Engineer: The target is a PepSY domain-containing protein from Thermaceae, with this sequence: MVGLWLVAFASPLLHIEQAVKLAQNHLGQPYEPYKVEFKLDKSPPYLEVRLGGWEIWVEARTGQIFRVRPKPPPPHTREAHLPFSQALQLATASLGTVEKLELKPKPKERLLVWEAKTGRREIWIEARTGQIVLRR

The starting minibinder is: MTPAEELARAVRELRRRLAREDPRGVYEAVRDALRAAARERGEPPPESVDFDDPRVSRLMLRVLSRLDTRQRARFFRLFPEYLEREAQ

Predicted structure:
Amino acid sequence: MVGLWLVAFASPLLHIEQAVKLAQNHLGQPYEPYKVEFKLDKSPPYLEVRLGGWEIWVEARTGQIFRVRPKPPPPHTREAHLPFSQALQLATASLGTVEKLELKPKPKERLLVWEAKTGRREIWIEARTGQIVLRR
Amino acid sequence: MTPAEELARAVRELRRRLAREDPRGVYEAVRDALRAAARERGEPPPESVDFDDPRVSRLMLRVLSRLDTRQRARFFRLFPEYLEREAQ
């Protein structure tokens, strides 16, 4: 038992794509996520994955799913043309490391965006076109 | 009946309800399976299927581990539909 624990403890962080695939496999559904976020300040550290009508927590180093709960998707999740996988590629190209990617309405700006964050950096990718419309 | 046998019976009923694709029947079978899983662990049975409670989520993962991939897929599709109806 100790040996398996030690190997898992030494593992690097999962990539977002790996966590999404694990969540999809667990659900038996190829849902595109509308939110993935690293929660590295938690014990254990995990990725929060929201897809379909579910929120799934995936341990960040082991890939063990340790929480499932129903989470109704917001209505705006049906309005995005750009899928999560493409938004992630664009966000990675711009930010390098992506800690959070979430489909969000911006009502003041009258936009629907993929909001991507790492550290204090943030970009908005317009959800219909894939155009980066904000960097900060 | 032992707690392990009670859990096995509750999981068999859940499988039957999933095959019938009856969201209310699935909800009831899930509730019963969670209660059986709690008893198997020597814990008080949950009163309801409140997934905001981390203990309920943990028990559900134990129940889901006894389902095959097709049965899990049906659960994940059907169970939110029942919750949406109850919220209305």

Analyst: Every structure and binding effect discussed here is a computed prediction, not a measurement.

Engineer: What happens with F51Q, in the binder's loop before helix 3?

Analyst: It is a large predicted loss. F51 rests against target W54, V68, R69 and P70, and its backbone hydrogen-bonds to target R67. The mutant has no reliable binding pose, probably because polar glutamine suits this largely hydrophobic patch poorly.

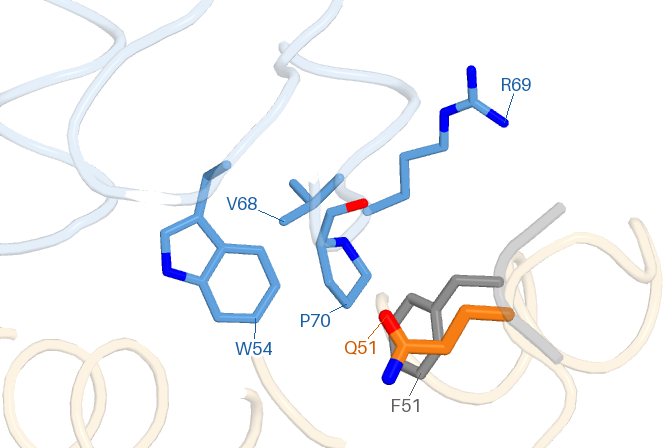
F51Q beside target W54, V68, R69 and P70, with the old side chain gray, the new one orange and target residues blue. Throughout, dashed lines are the polar contacts of just the one model drawn; the description keeps to bonds found in a majority of the models.

Engineer: And R55H, in helix 3?

Analyst: That gives a predicted gain and becomes the baseline. Neither arginine nor histidine keeps a lasting contact with the target, so the contacts don't explain it.

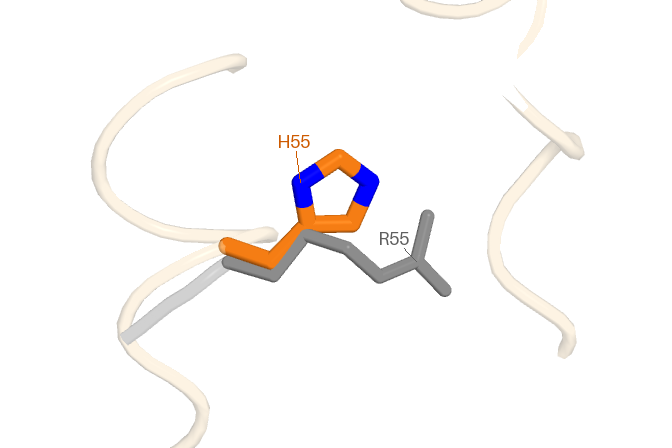
R55H, with no target residue near enough to be drawn.

Engineer: How does L61F, in the same helix, compare?

Analyst: The predicted loss is large. L61 nestles against target I65, F66, R67 and V68, while the mutant cannot be placed with confidence. Phenylalanine is hydrophobic too, so its bulkier, rigid ring may simply not fit.

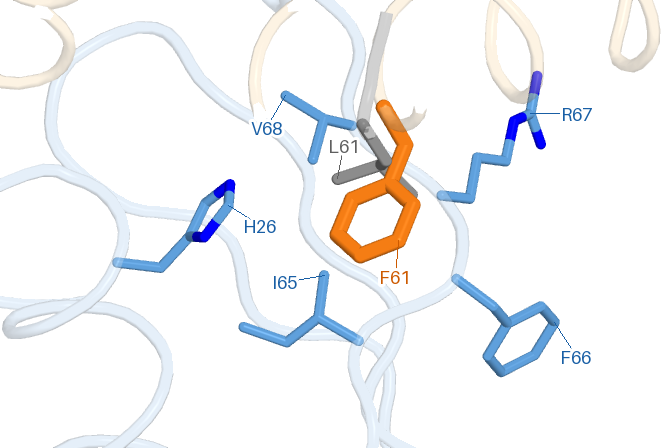
L61F with target H26, I65, F66, R67 and V68.

Engineer: What about A73G, in helix 4?

Analyst: It brings a large predicted loss. A73 sits against target G28, whereas glycine makes backbone hydrogen bonds with target L27 and Q29. These apparently don't make up for the missing methyl group, and glycine may also loosen the helix.

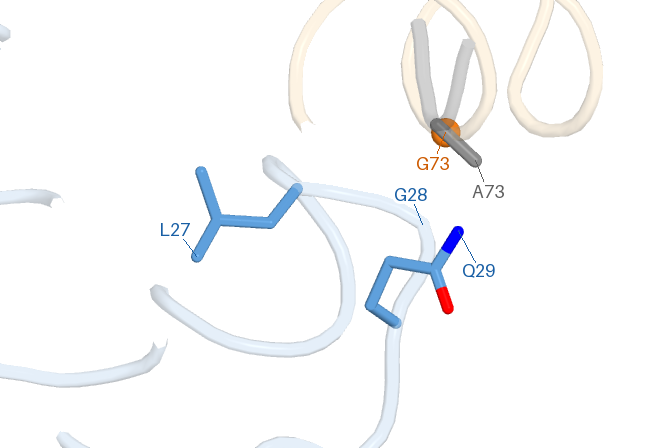
A73G with target L27, G28 and Q29.

Engineer: Suppose F51M is combined with S57A in helix 3?

Analyst: Together they produce a large predicted loss, with no dependable pose. Flexible methionine replaces the ring lying against target W54, V68, R69 and P70, and alanine removes the hydroxyl that bonds to the backbone of target V68. Either change could be responsible.

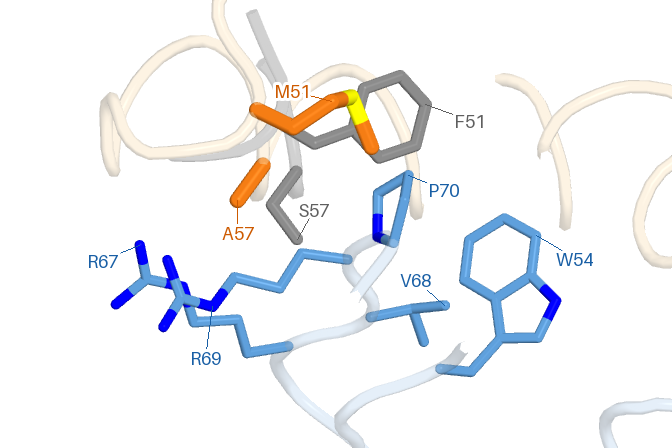
F51M and S57A with target W54, R67, V68, R69 and P70.

Engineer: What does F76Y do in helix 4?

Analyst: It comes out as a predicted loss. Like phenylalanine, tyrosine lies against target H26, L27 and W54. It adds a hydrogen bond to H26 but gives up the backbone bond with W54. Binder R72 gains contact with target H26, while binder F75 and F79 leave W54 and binder L83 leaves target P70. The larger side chain may shift the helix off that surface.

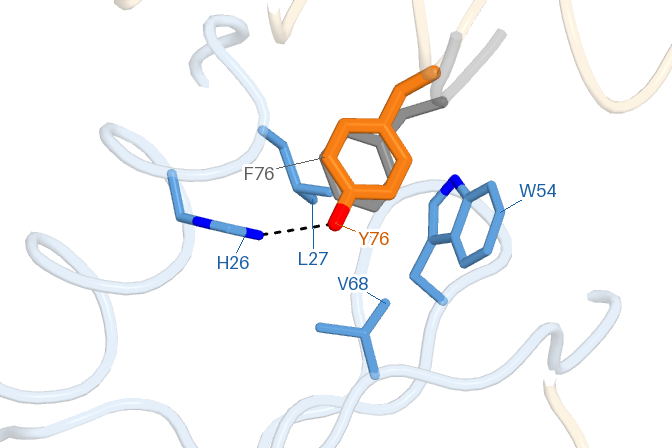
F76Y with target H26, L27, W54 and V68.

Engineer: And F51L, in the loop?

Analyst: Against this baseline, it is a large predicted loss. Leucine still reaches target W54 and P70 but no longer V68 or R69, suggesting that it covers too little of the patch in this setting.

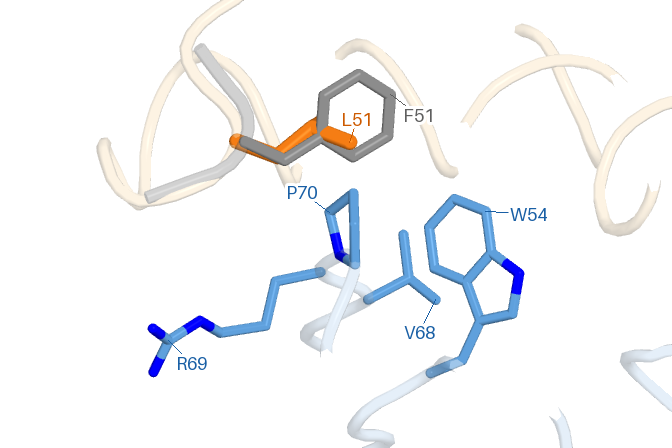
F51L with target W54, V68, R69 and P70.

Engineer: How does L83A fare, late in helix 4?

Analyst: A large loss is predicted. L83 leans on target P70, and with alanine no convincing pose emerges. A methyl group is probably too short to cover the proline ring.

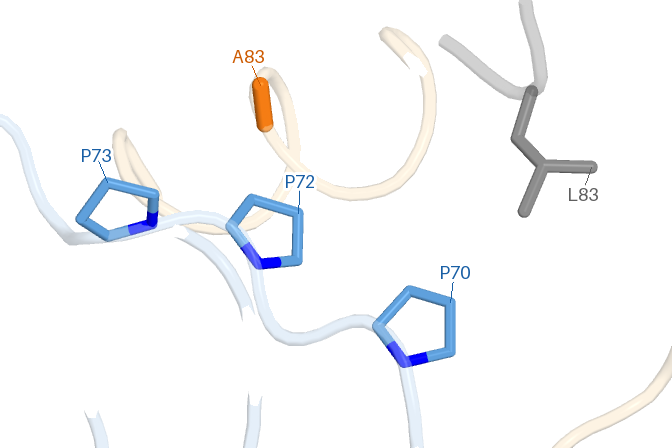
L83A, overlaid on the earlier design's pose, with target P70, P72 and P73.

Engineer: What comes of T69R with P80L, both in helix 4?

Analyst: The pair earns a predicted gain and joins R55H in the baseline. T69 only grazes target G28, whereas arginine settles against it and hydrogen-bonds to target N25. At position 80, proline touches just target W54, while leucine also covers G53 and P70. Binder F76 picks up target V68 as well. Longer side chains plausibly fill out the interface, and removing proline may steady the helix, but neither mutation can be credited alone.

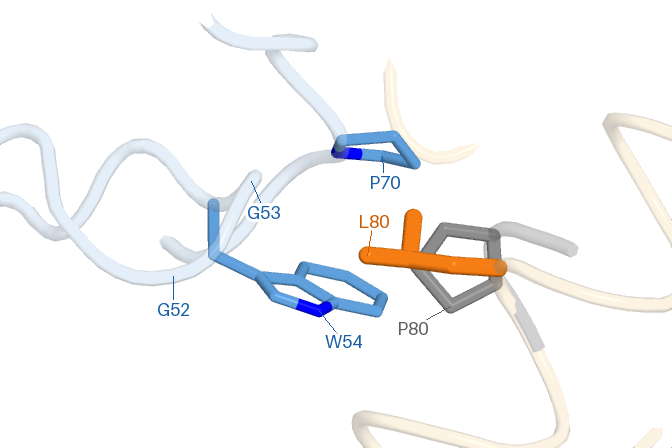
P80L with target G52, G53, W54 and P70.

Engineer: What does F51L do on this baseline?

Analyst: Here it is a predicted gain, and it is carried forward. Leucine keeps the ring's contacts with target W54, R69 and P70, though the backbone bond to target R67 goes. Binder P54 now meets R67, and binder F76 lets go of target V68. The earlier F51L mutant lacked T69R and P80L, so that pair changes the verdict. Perhaps L80, which also touches target W54 and P70, makes a smaller neighbor the better fit.

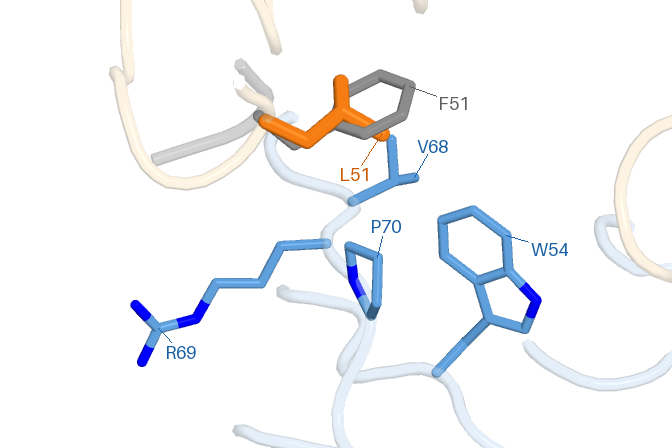
F51L with target W54, V68, R69 and P70.

Engineer: What about R72T, in helix 4?

Analyst: That mutant shows a large predicted loss. R72 lies along target H26 and hydrogen-bonds to the backbone of N25 and H26. Threonine likely falls short of them, and the pose becomes uncertain.

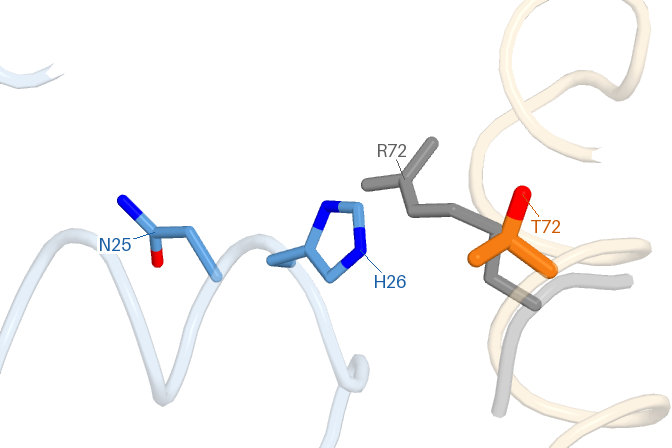
R72T with target N25 and H26.

Engineer: And R72N?

Analyst: Asparagine also gives a large predicted loss. It holds no stable target contact, binder P54 comes away from target R67, and binder R69 from target G28. With threonine, this suggests that polarity alone is not enough. Arginine's reach, and perhaps its charge, suit the backbone carbonyls at the end of the target's helix.

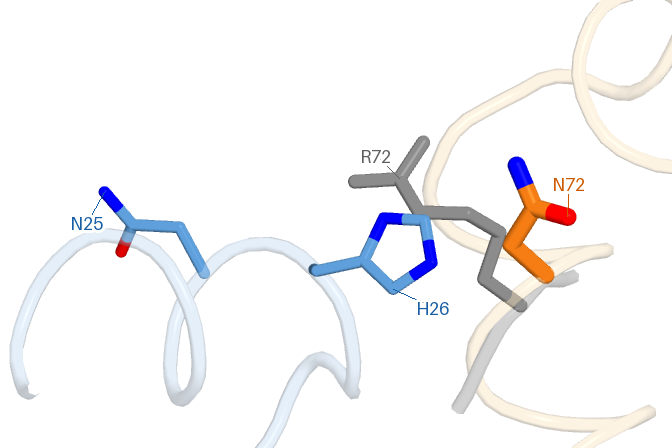
R72N with target N25 and H26.

Engineer: How about P54W in helix 3 together with F76K?

Analyst: The result is a large predicted loss, without a trustworthy pose. Binder P54 touches target R67, where tryptophan adds considerable bulk. Lysine puts a charge where binder F76 meets target H26, L27 and W54. Both are plausible causes, and this mutant can't separate them.

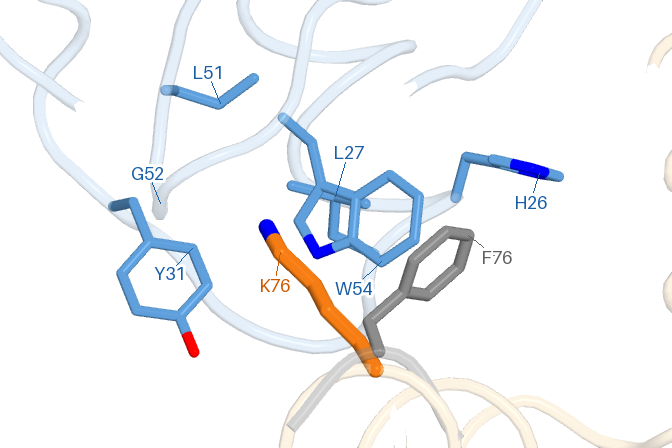
F76K, overlaid on the earlier design's pose, with target H26, L27, Y31, L51, G52 and W54.

Engineer: What is the effect of F76H?

Analyst: The prediction is essentially unchanged, so the baseline keeps F76. Histidine preserves the contacts with target H26, L27 and W54, including the backbone bond to W54, and adds a hydrogen bond to H26. Binder L64 gains contact with target H26, while binder P54 loses target R67 and binder F75 loses target W54. A compact aromatic ring seems acceptable here even when polar.

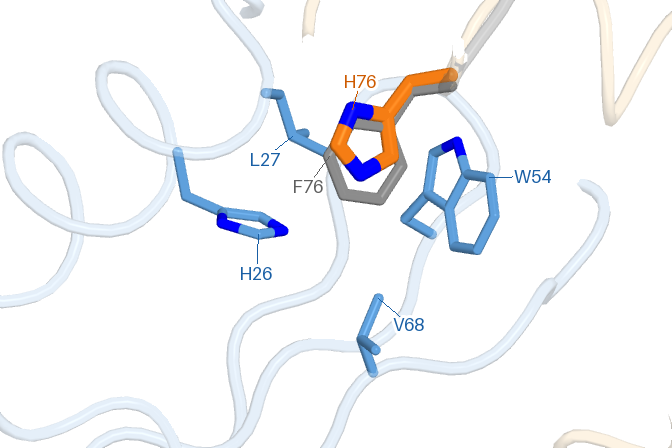
F76H with target H26, L27, W54 and V68.

Engineer: And S57N, in helix 3?

Analyst: It yields neither a predicted gain nor a loss, and serine stays. Asparagine likewise touches target R67 and hydrogen-bonds to the backbone of V68, so either small polar residue appears to serve. Binder P54 and L61 slip off R67, and binder F75 off target W54, with no evident net cost.

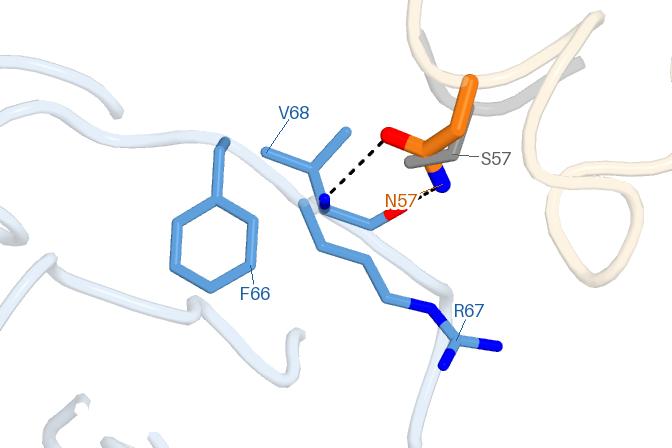
S57N with target F66, R67 and V68.

Engineer: What happens with F76L?

Analyst: It leads to a large predicted loss. The ring lying against target H26, L27 and W54 is gone, and no pose is well supported. Since histidine is tolerated and leucine is not, a flat shape probably matters more than hydrophobicity. Tyrosine's loss on an earlier baseline hints at a size limit.

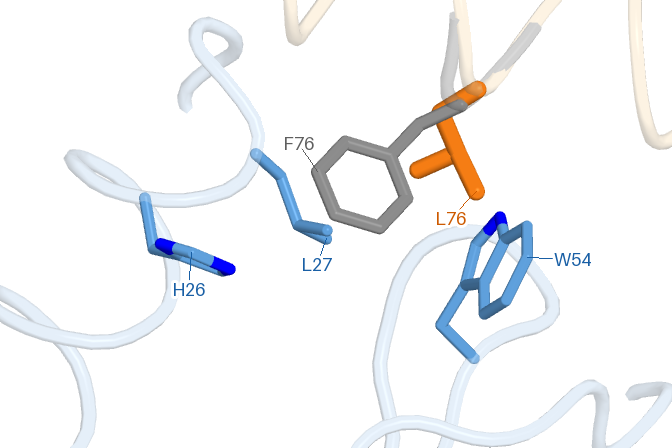
F76L, overlaid on the earlier design's pose, with target H26, L27 and W54.

Engineer: Which design comes out best overall?

Analyst: The one carrying F51L, R55H, T69R and P80L, a large predicted gain over the start with a confidently modelled interface. Its sequence is: MTPAEELARAVRELRRRLAREDPRGVYEAVRDALRAAARERGEPPPESVDLDDPHVSRLMLRVLSRLDRRQRARFFRLFLEYLEREAQ

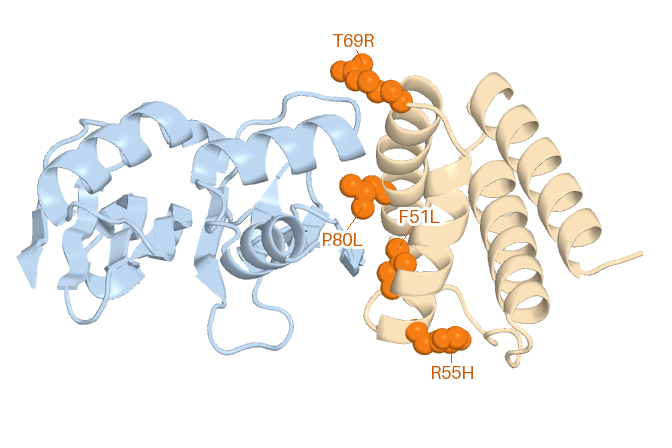
The whole final complex, with the target pale blue, the binder pale orange and side chains that differ from the start as orange spheres.

Engineer: What does this target want from a binder?

Analyst: The predictions favor hydrophobic cover over target W54 and P70, supplied by binder L51, F75, F76, F79, L80 and L83. Position 76 does best with a compact aromatic ring, phenylalanine or histidine. At 51, leucine is preferred to phenylalanine only with T69R and P80L present.

Along the target's I65 to R69 stretch, they favor leucine at binder 61 and a small polar residue at 57 to bond with the backbone of target V68. Binder D52, never varied, forms a salt bridge with target R69. Around target N25 to G28, they favor arginine's reach at binder 72 and alanine at 73, with binder R69 resting against G28. Histidine is preferred at 55, for reasons the contacts don't reveal.

The changes to avoid, by these predictions, are glutamine at 51, phenylalanine at 61, short polar residues at 72, glycine at 73, leucine or tyrosine at 76, and alanine at 83. An added hydrogen bond is no assurance of a predicted gain, especially when close hydrophobic contact is given up for it.